# A helical minibinder against a Clostridium LytTR response regulator

The surface covered by the binder joined two kinds of chemistry. Target helices presented aliphatic and aromatic side chains flanked by basic residues, while a neighboring strand and loop offered exposed backbone near an aspartate. The target was a LytTR family response regulator from Clostridium, and the binder was a helical protein of 68 residues.

Target sequence: MKDERIYILNPDEISFFYSEKGKVFAQTHNLIYEIKEKLYKLEENLKGTSFVRISKSAIANVDKIKNLEILFNRNMCINFFDGKQEYISRRYMKKIREYLNIGGK

Starting binder: SKKEYRQYRLLRRGVRKILREYADSGNPRIEELRKAFERVEKNKDKMSVEELVTALTKIFIRLLALIP

Modelled complex:
Amino acid sequence: MKDERIYILNPDEISFFYSEKGKVFAQTHNLIYEIKEKLYKLEENLKGTSFVRISKSAIANVDKIKNLEILFNRNMCINFFDGKQEYISRRYMKKIREYLNIGGK
Amino acid sequence: SKKEYRQYRLLRRGVRKILREYADSGNPRIEELRKAFERVEKNKDKMSVEELVTALTKIFIRLLALIP
Repeated sequence: MKDERIYILNPDEISFFYSEKGKVFAQTHNLIYEIKEKLYKLEENLKGTSFVRISKSAIANVDKIKNLEILFNRNMCINFFDGKQEYISRRYMKKIREYLNIGGK
Repeated sequence: SKKEYRQYRLLRRGVRKILREYADSGNPRIEELRKAFERVEKNKDKMSVEELVTALTKIFIRLLALIP
């Protein structure tokens, strides 16, 4: 069994971290790496960097963001330059809608 | 596209709203982002709509992370 915890990733290669079924992963352009750390700890350790918590289950690298896809009806997702997407939670969307003055009338 | 231009305008409004509400915060990171926004707006005639949307998305998300 390989111990994926010994991989040292350059943060500039990571588009986002996400949790799935109790495990945490780092999405890069080519590969997905399992991270032996919880999202809240990653968020704490990445404070002041380009990484921003965007939902209960995801941390995005702002430097990799292409755009925010804003759907007038309900949903938002972040599109990354590598073609990957990550959806924004309803709670985080409320703050975004308030500042963009959409959907919150 | 018209969709992208509308998105640019929405993001610009959102960034301006945050910067107005936090104008006197004393937070150096917010001030850095204000200067970044000013640079984007100063150079907008040299940027595609897609580039403008990307630049303002990054500024907007970073501002959101700095405010309560």

All structures and changes in binding described here were computed predictions, not experimental observations. Each design was made from the best one so far, called the parent, and compared with it.

At the start, the binder's helix 3 ran from target Lys66 and Asn67, past Val62 and Asp63, to Lys95, Ile96 and Tyr99. Its helix 1 also leaned on target Tyr99.

## Around target Val62 and Asp63

Against the starting parent, Lys58Glu was predicted to bind worse. The lysine, in binder helix 3, had rested against target Val62 and Asp63. Glutamate kept the valine contact but brought a negative charge close to the aspartate, so repulsion was the likely cost.

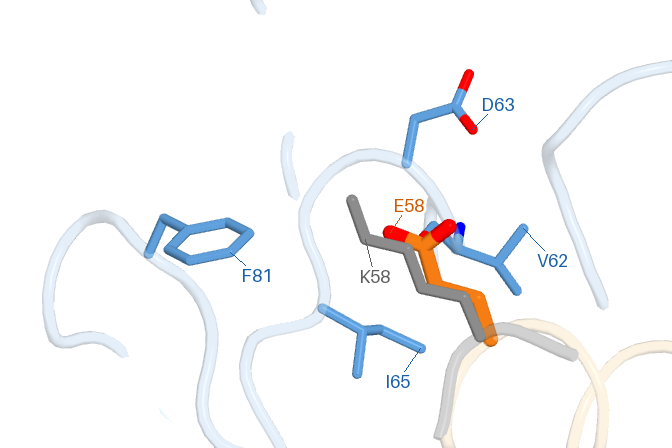
Lys58Glu, with the old side chain in gray, the new one in orange and target Val62, Asp63, Ile65 and Phe81 in blue. These views use one predicted model apiece and draw its polar contacts as dashes; the text goes by what most predictions agree on, which may be fewer bonds.

Lys17Tyr/Arg62Leu was predicted to disfavor binding. In binder helix 1, tyrosine lay against target Tyr99 as lysine had. In helix 3, leucine preserved the contact with target Val62 but could not replace arginine's salt bridge to Asp63. That loss was a plausible cause, although the two mutations were not separated.

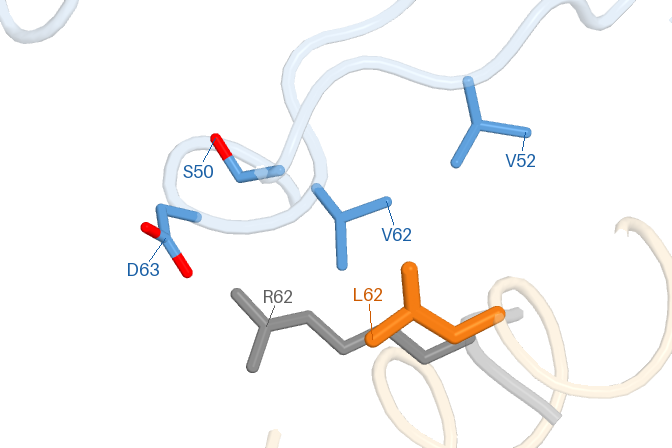
Arg62Leu beside target Ser50, Val52, Val62 and Asp63.

The binder bearing Lys58Asn performed like the parent in the model and was not kept. Asparagine still touched target Val62 but no longer reached Asp63. Since removing the positive charge made little difference, the earlier glutamate had probably suffered from its negative charge.

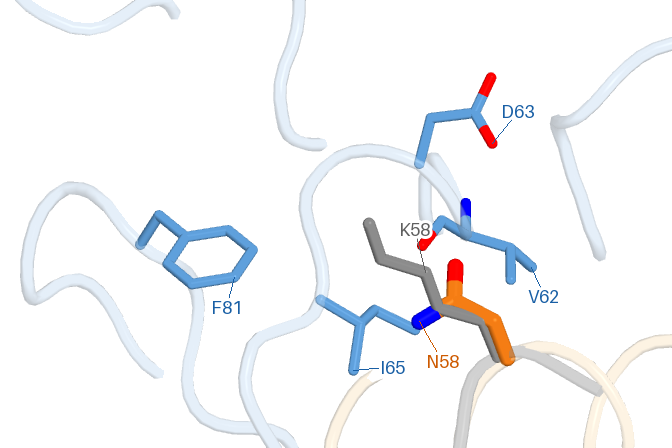
Lys58Asn beside target Val62, Asp63, Ile65 and Phe81.

## The ends of helix 3 and the flank of helix 1

With Thr54Pro/Ile67Thr adopted, the target was expected to be held more tightly, and this design became the parent. Binder Pro54 gave up threonine's hydrogen bond to the backbone of target Lys66 but stayed against Lys66 and Phe81. Proline is often tolerated near the start of a helix, as it was here. At the far end, binder Thr67 exchanged packing against target Lys95 and Tyr99 for an added hydrogen bond to Lys95.

Other contacts shifted too: the salt bridge to target Asp63 passed from binder Arg62 to Lys58, and binder Val53 reached target Asn67. Neither mutation could be credited alone.

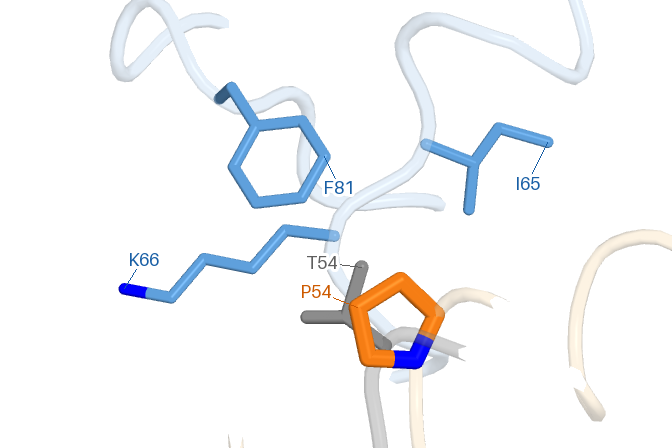
Thr54Pro beside target Ile65, Lys66 and Phe81.

Compared with this parent, Leu10Gln was computed to be equivalent and was not carried forward. Both side chains, projecting from binder helix 1, touched target Ile102, which suggested that this contact did not require a hydrophobic residue.

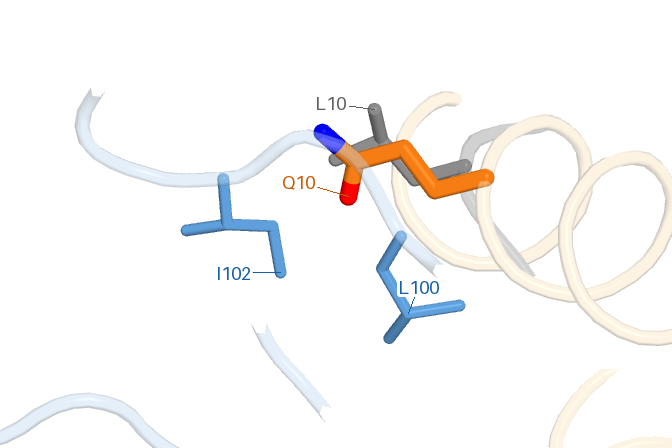
Leu10Gln beside target Leu100 and Ile102.

Pro68Ile, at the binder's C terminus, favored binding in the prediction and joined the parent. Proline had made a backbone hydrogen bond to target Lys95, whereas isoleucine nestled against Arg91, Tyr92 and Lys95. Binder Leu64 also gained contact with target Tyr92, while both Leu64 and Thr67 lost their hydrogen bonds to target Lys95. An aromatic ring and the long stems of arginine and lysine can form a nonpolar patch, and covering it apparently outweighed the lost bonds.

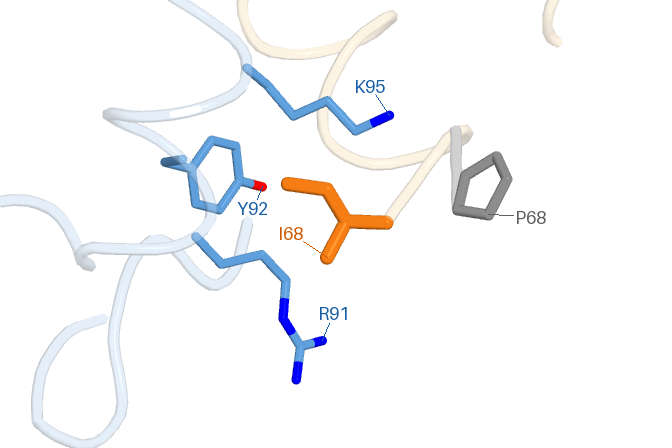
Pro68Ile beside target Arg91, Tyr92 and Lys95.

The binder bearing Leu11Lys/Ile68Asp fell far short of the parent in predicted binding. Aspartate formed a salt bridge with target Arg91 and still touched Tyr92, but no longer lay against Lys95. In helix 1, leucine had only grazed target Leu100; lysine instead met target Leu68, which lost its contacts with binder Gln7 and Phe60. Either new charge may have been poorly suited to its partly nonpolar surroundings, and the salt bridge did not rescue the pair.

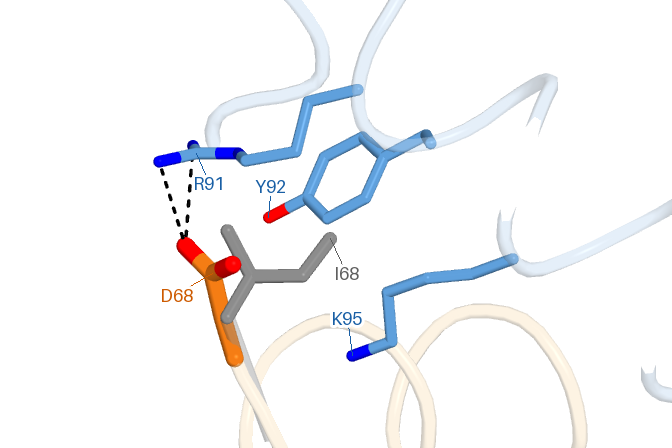
Ile68Asp beside target Arg91, Tyr92 and Lys95.

Had Val53Glu/Lys58Phe been adopted, the target would have been held far more weakly, according to the model. Binder Val53 had touched target Asn67, and binder Lys58 had lain against target Val62 while pairing with Asp63. The mutant could not be placed reliably on the target, so no new contacts were available to explain the loss.

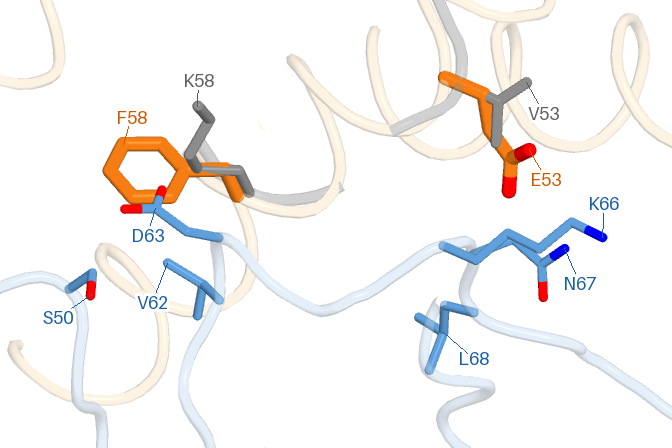
Val53Glu/Lys58Phe beside target Val62, Asp63, Lys66 and Asn67.

## Around target Leu68, Tyr99 and Leu100

Against the parent, Leu11Phe was predicted to be far worse. Where leucine had just brushed target Leu100, the ring pressed against both Leu100 and Leu68. Binder Phe60 meanwhile lost its own contact with target Leu68, as it had in the design containing Lys11. A larger residue at binder position 11 may therefore have competed with helix 3 for the same surface.

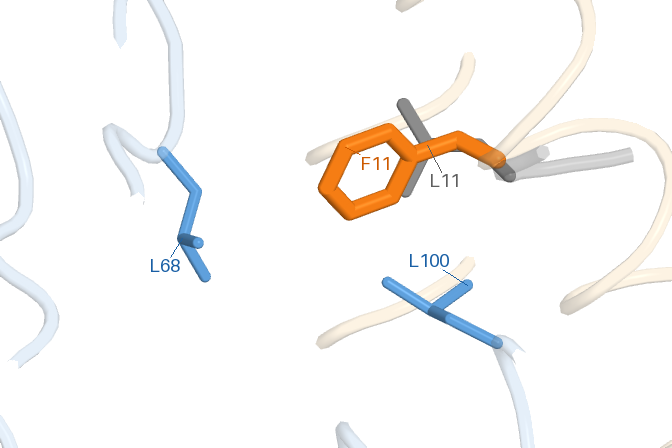
Leu11Phe beside target Leu68 and Leu100.

Lys17Arg/Ile68Pro strongly disfavored binding in the model. Arginine kept lysine's contact with target Tyr99 and added hydrogen bonds to the backbone of Glu98 and Tyr99. The restored proline, however, only skimmed target Lys95, binder Leu64 left target Tyr92, and the binder shifted in its site. Losing the terminal isoleucine probably contributed, given its earlier benefit alone, but a cost from arginine could not be excluded.

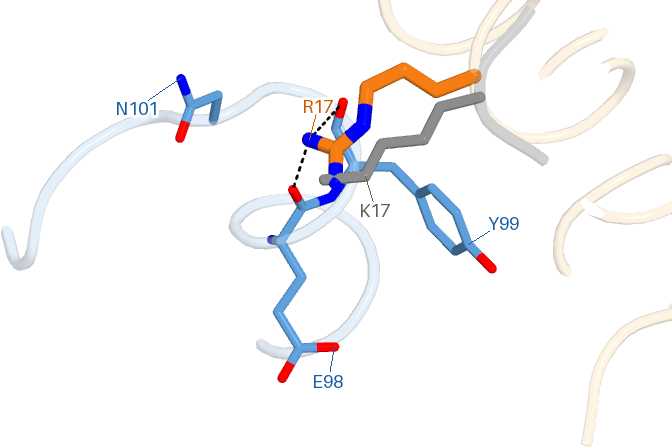
Lys17Arg beside target Glu98, Tyr99 and Asn101.

The binder bearing Arg29Pro/Phe60Arg greatly underperformed the parent in the prediction, and no trustworthy complex emerged. Binder Phe60 had sat among target Leu68, Ile96, Tyr99 and Leu100, a hydrophobic cluster where burying arginine would probably be costly. Binder Arg29 had made only a glancing contact with target Gly48, but proline might have distorted helix 2, so the cause remained uncertain.

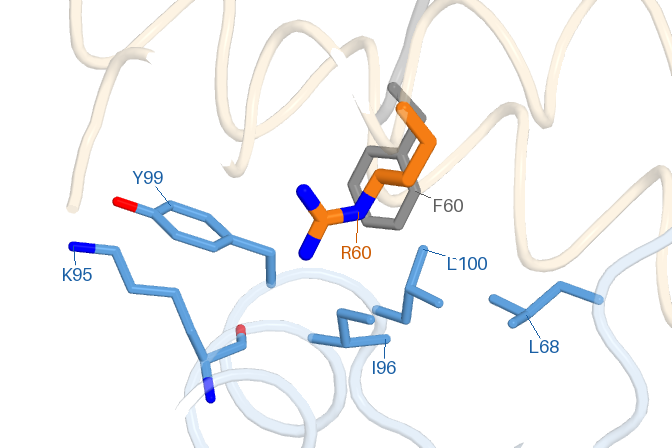
Phe60Arg beside target Leu68, Lys95, Ile96, Tyr99 and Leu100.

## Along target Ile65 and the adjoining strand

With Pro54Thr/Ile61Val, the target was expected to be held far more weakly. Threonine recovered its hydrogen bond to the backbone of target Lys66, and the smaller valine touched target Ile65 where isoleucine had touched Val62. Binder Lys58 traded its salt bridge with target Asp63 for a backbone hydrogen bond, and binder Val53 lost target Asn67. The loss of proline's rigidity, of isoleucine's bulk, or of both may have been responsible.

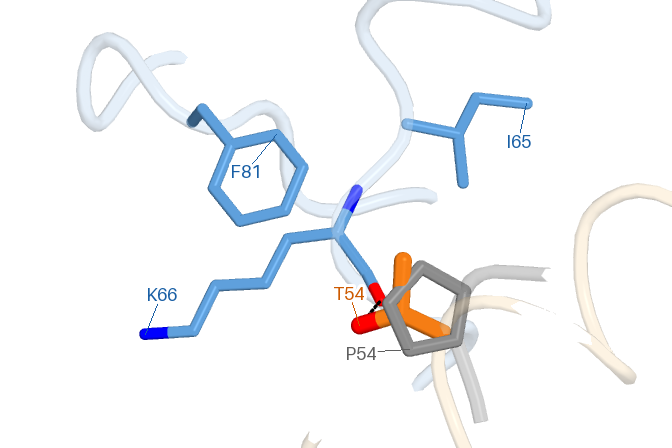
Pro54Thr beside target Ile65, Lys66 and Phe81.

Relative to the parent, Lys58Gln was computed to bind better, and it was carried forward. Glutamine stayed against target Val62 and Asp63 and replaced lysine's salt bridge with a hydrogen bond to the backbone of target Ile65. Binder Arg62 resumed its pairing with target Asp63, binder Ile61 moved from target Val62 to Ile65, and binder Ala65 regained target Val52.

Glutamine seemed to combine suitable length with suitable chemistry. It reaches one carbon farther than asparagine and, unlike glutamate, is neutral and can donate a hydrogen bond. Those alternatives had, however, been tried on an earlier parent.

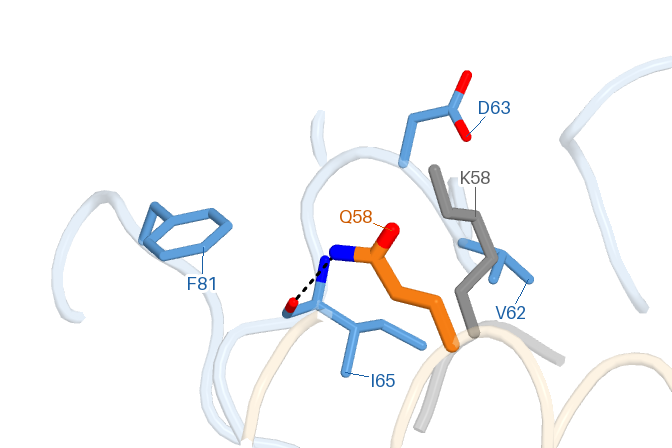
Lys58Gln beside target Val62, Asp63, Ile65 and Phe81.

Thr57Tyr, within the binding face of helix 3, was predicted to disfavor binding strongly. Threonine had fitted against target Ile65 and Asn67. The large ring may have lacked room beside the strand, though without a dependable structure of the mutant complex this remained a guess.

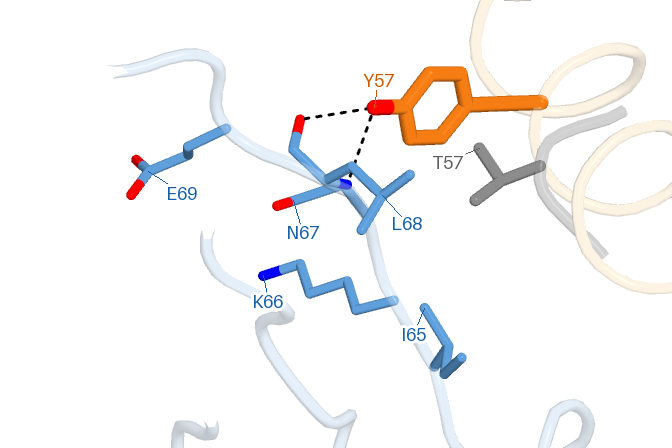
Thr57Tyr beside target Ile65, Lys66, Asn67, Leu68 and Glu69.

## Helix 1 at target Tyr99 and the side of helix 3

The binder bearing Glu21Gln matched the parent in predicted binding and was not kept. Glutamine, in helix 1, retained the hydrogen bond to target Tyr99 but lost glutamate's packing against it. A negative charge thus appeared unnecessary here.

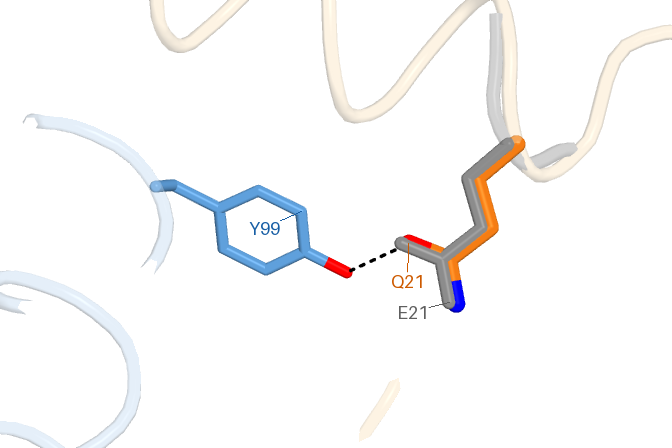
Glu21Gln beside target Tyr99.

Had Gln58Tyr/Ala65Met been adopted, the modelled hold on the target would have been far weaker. The pair removed the glutamine that bonded to the backbone of target Ile65 and enlarged the alanine facing target Val52. No reliable binding arrangement was found, and crowding at either site was plausible. Both designs with an aromatic residue at binder position 58 fared this way, but each carried a second mutation.

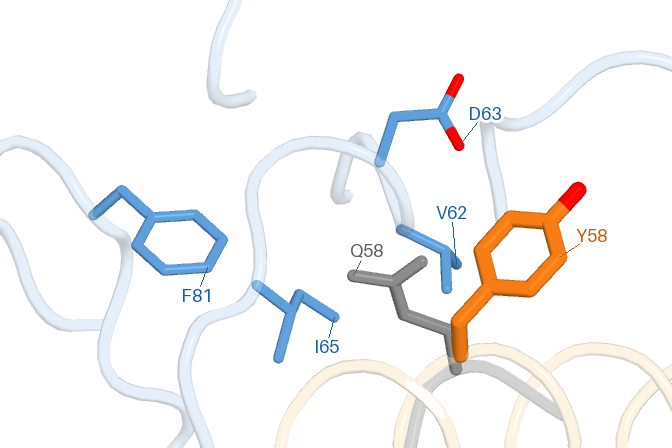
Gln58Tyr beside target Val62, Asp63, Ile65 and Phe81.

Against the parent, Lys17Ile/Glu21Asp was predicted to be equivalent, and the parent stayed. Isoleucine lay against target Tyr99 as lysine had, while the shorter aspartate lost the hydrogen bond and scarcely reached that residue. Either the bond mattered little or isoleucine made up for it.

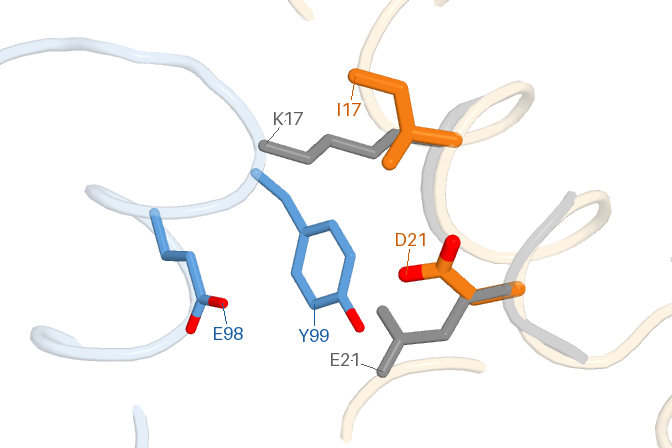
Lys17Ile/Glu21Asp beside target Glu98 and Tyr99.

Ile18Ala, in binder helix 1, had a neutral influence on computed binding and was not adopted. Even alanine remained in contact with target Tyr99. Binder Arg13 gained a hydrogen bond to the backbone of target Leu100, and binder Thr57 reached target Leu68, so small adjustments may have offset any lost packing.

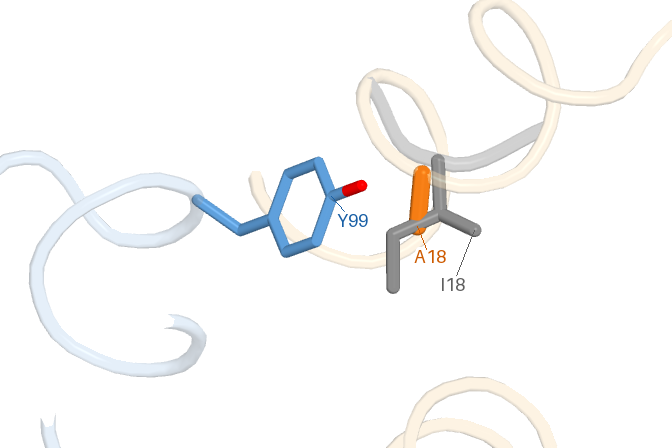
Ile18Ala beside target Tyr99.

## The interface as a whole

The best design overall carried Thr54Pro/Lys58Gln/Ile67Thr/Pro68Ile. It was predicted to bind far better than the starting binder, and its interface was modelled with confidence.

Final binder: SKKEYRQYRLLRRGVRKILREYADSGNPRIEELRKAFERVEKNKDKMSVEELVPALTQIFIRLLALTI

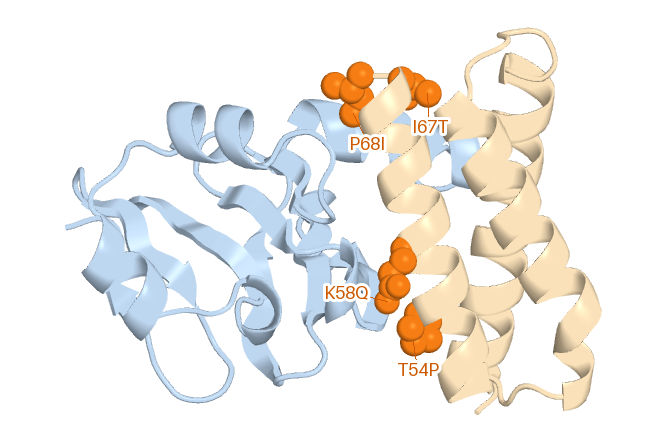
The whole final complex, with the target in pale blue, the binder in pale orange and the side chains that differ from the start as orange spheres.

The predictions favored an interface carried by helix 3 and its tail. Binder Phe60, Ile61 and Leu64 supplied a hydrophobic face to target Ile65, Leu68, Tyr92, Ile96, Tyr99 and Leu100. The clearest individual gains came from isoleucine at binder position 68, covering the patch around target Tyr92, and glutamine at position 58, a neutral hydrogen-bonding residue long enough to reach the target backbone. Binder Pro54 and Thr67 were favored as a pair, and Arg62 supplied a countercharge to target Asp63. Binder positions 10, 18 and 21 tolerated the substitutions tried.

The predictions argued against a negative charge at binder position 58 and against aromatic bulk at positions 11 and 57. With less certainty, because the mutations came in pairs, they also discouraged charges at binder positions 11, 53, 60 and 68, a ring at 58, a smaller residue at 61 and a larger one at 65.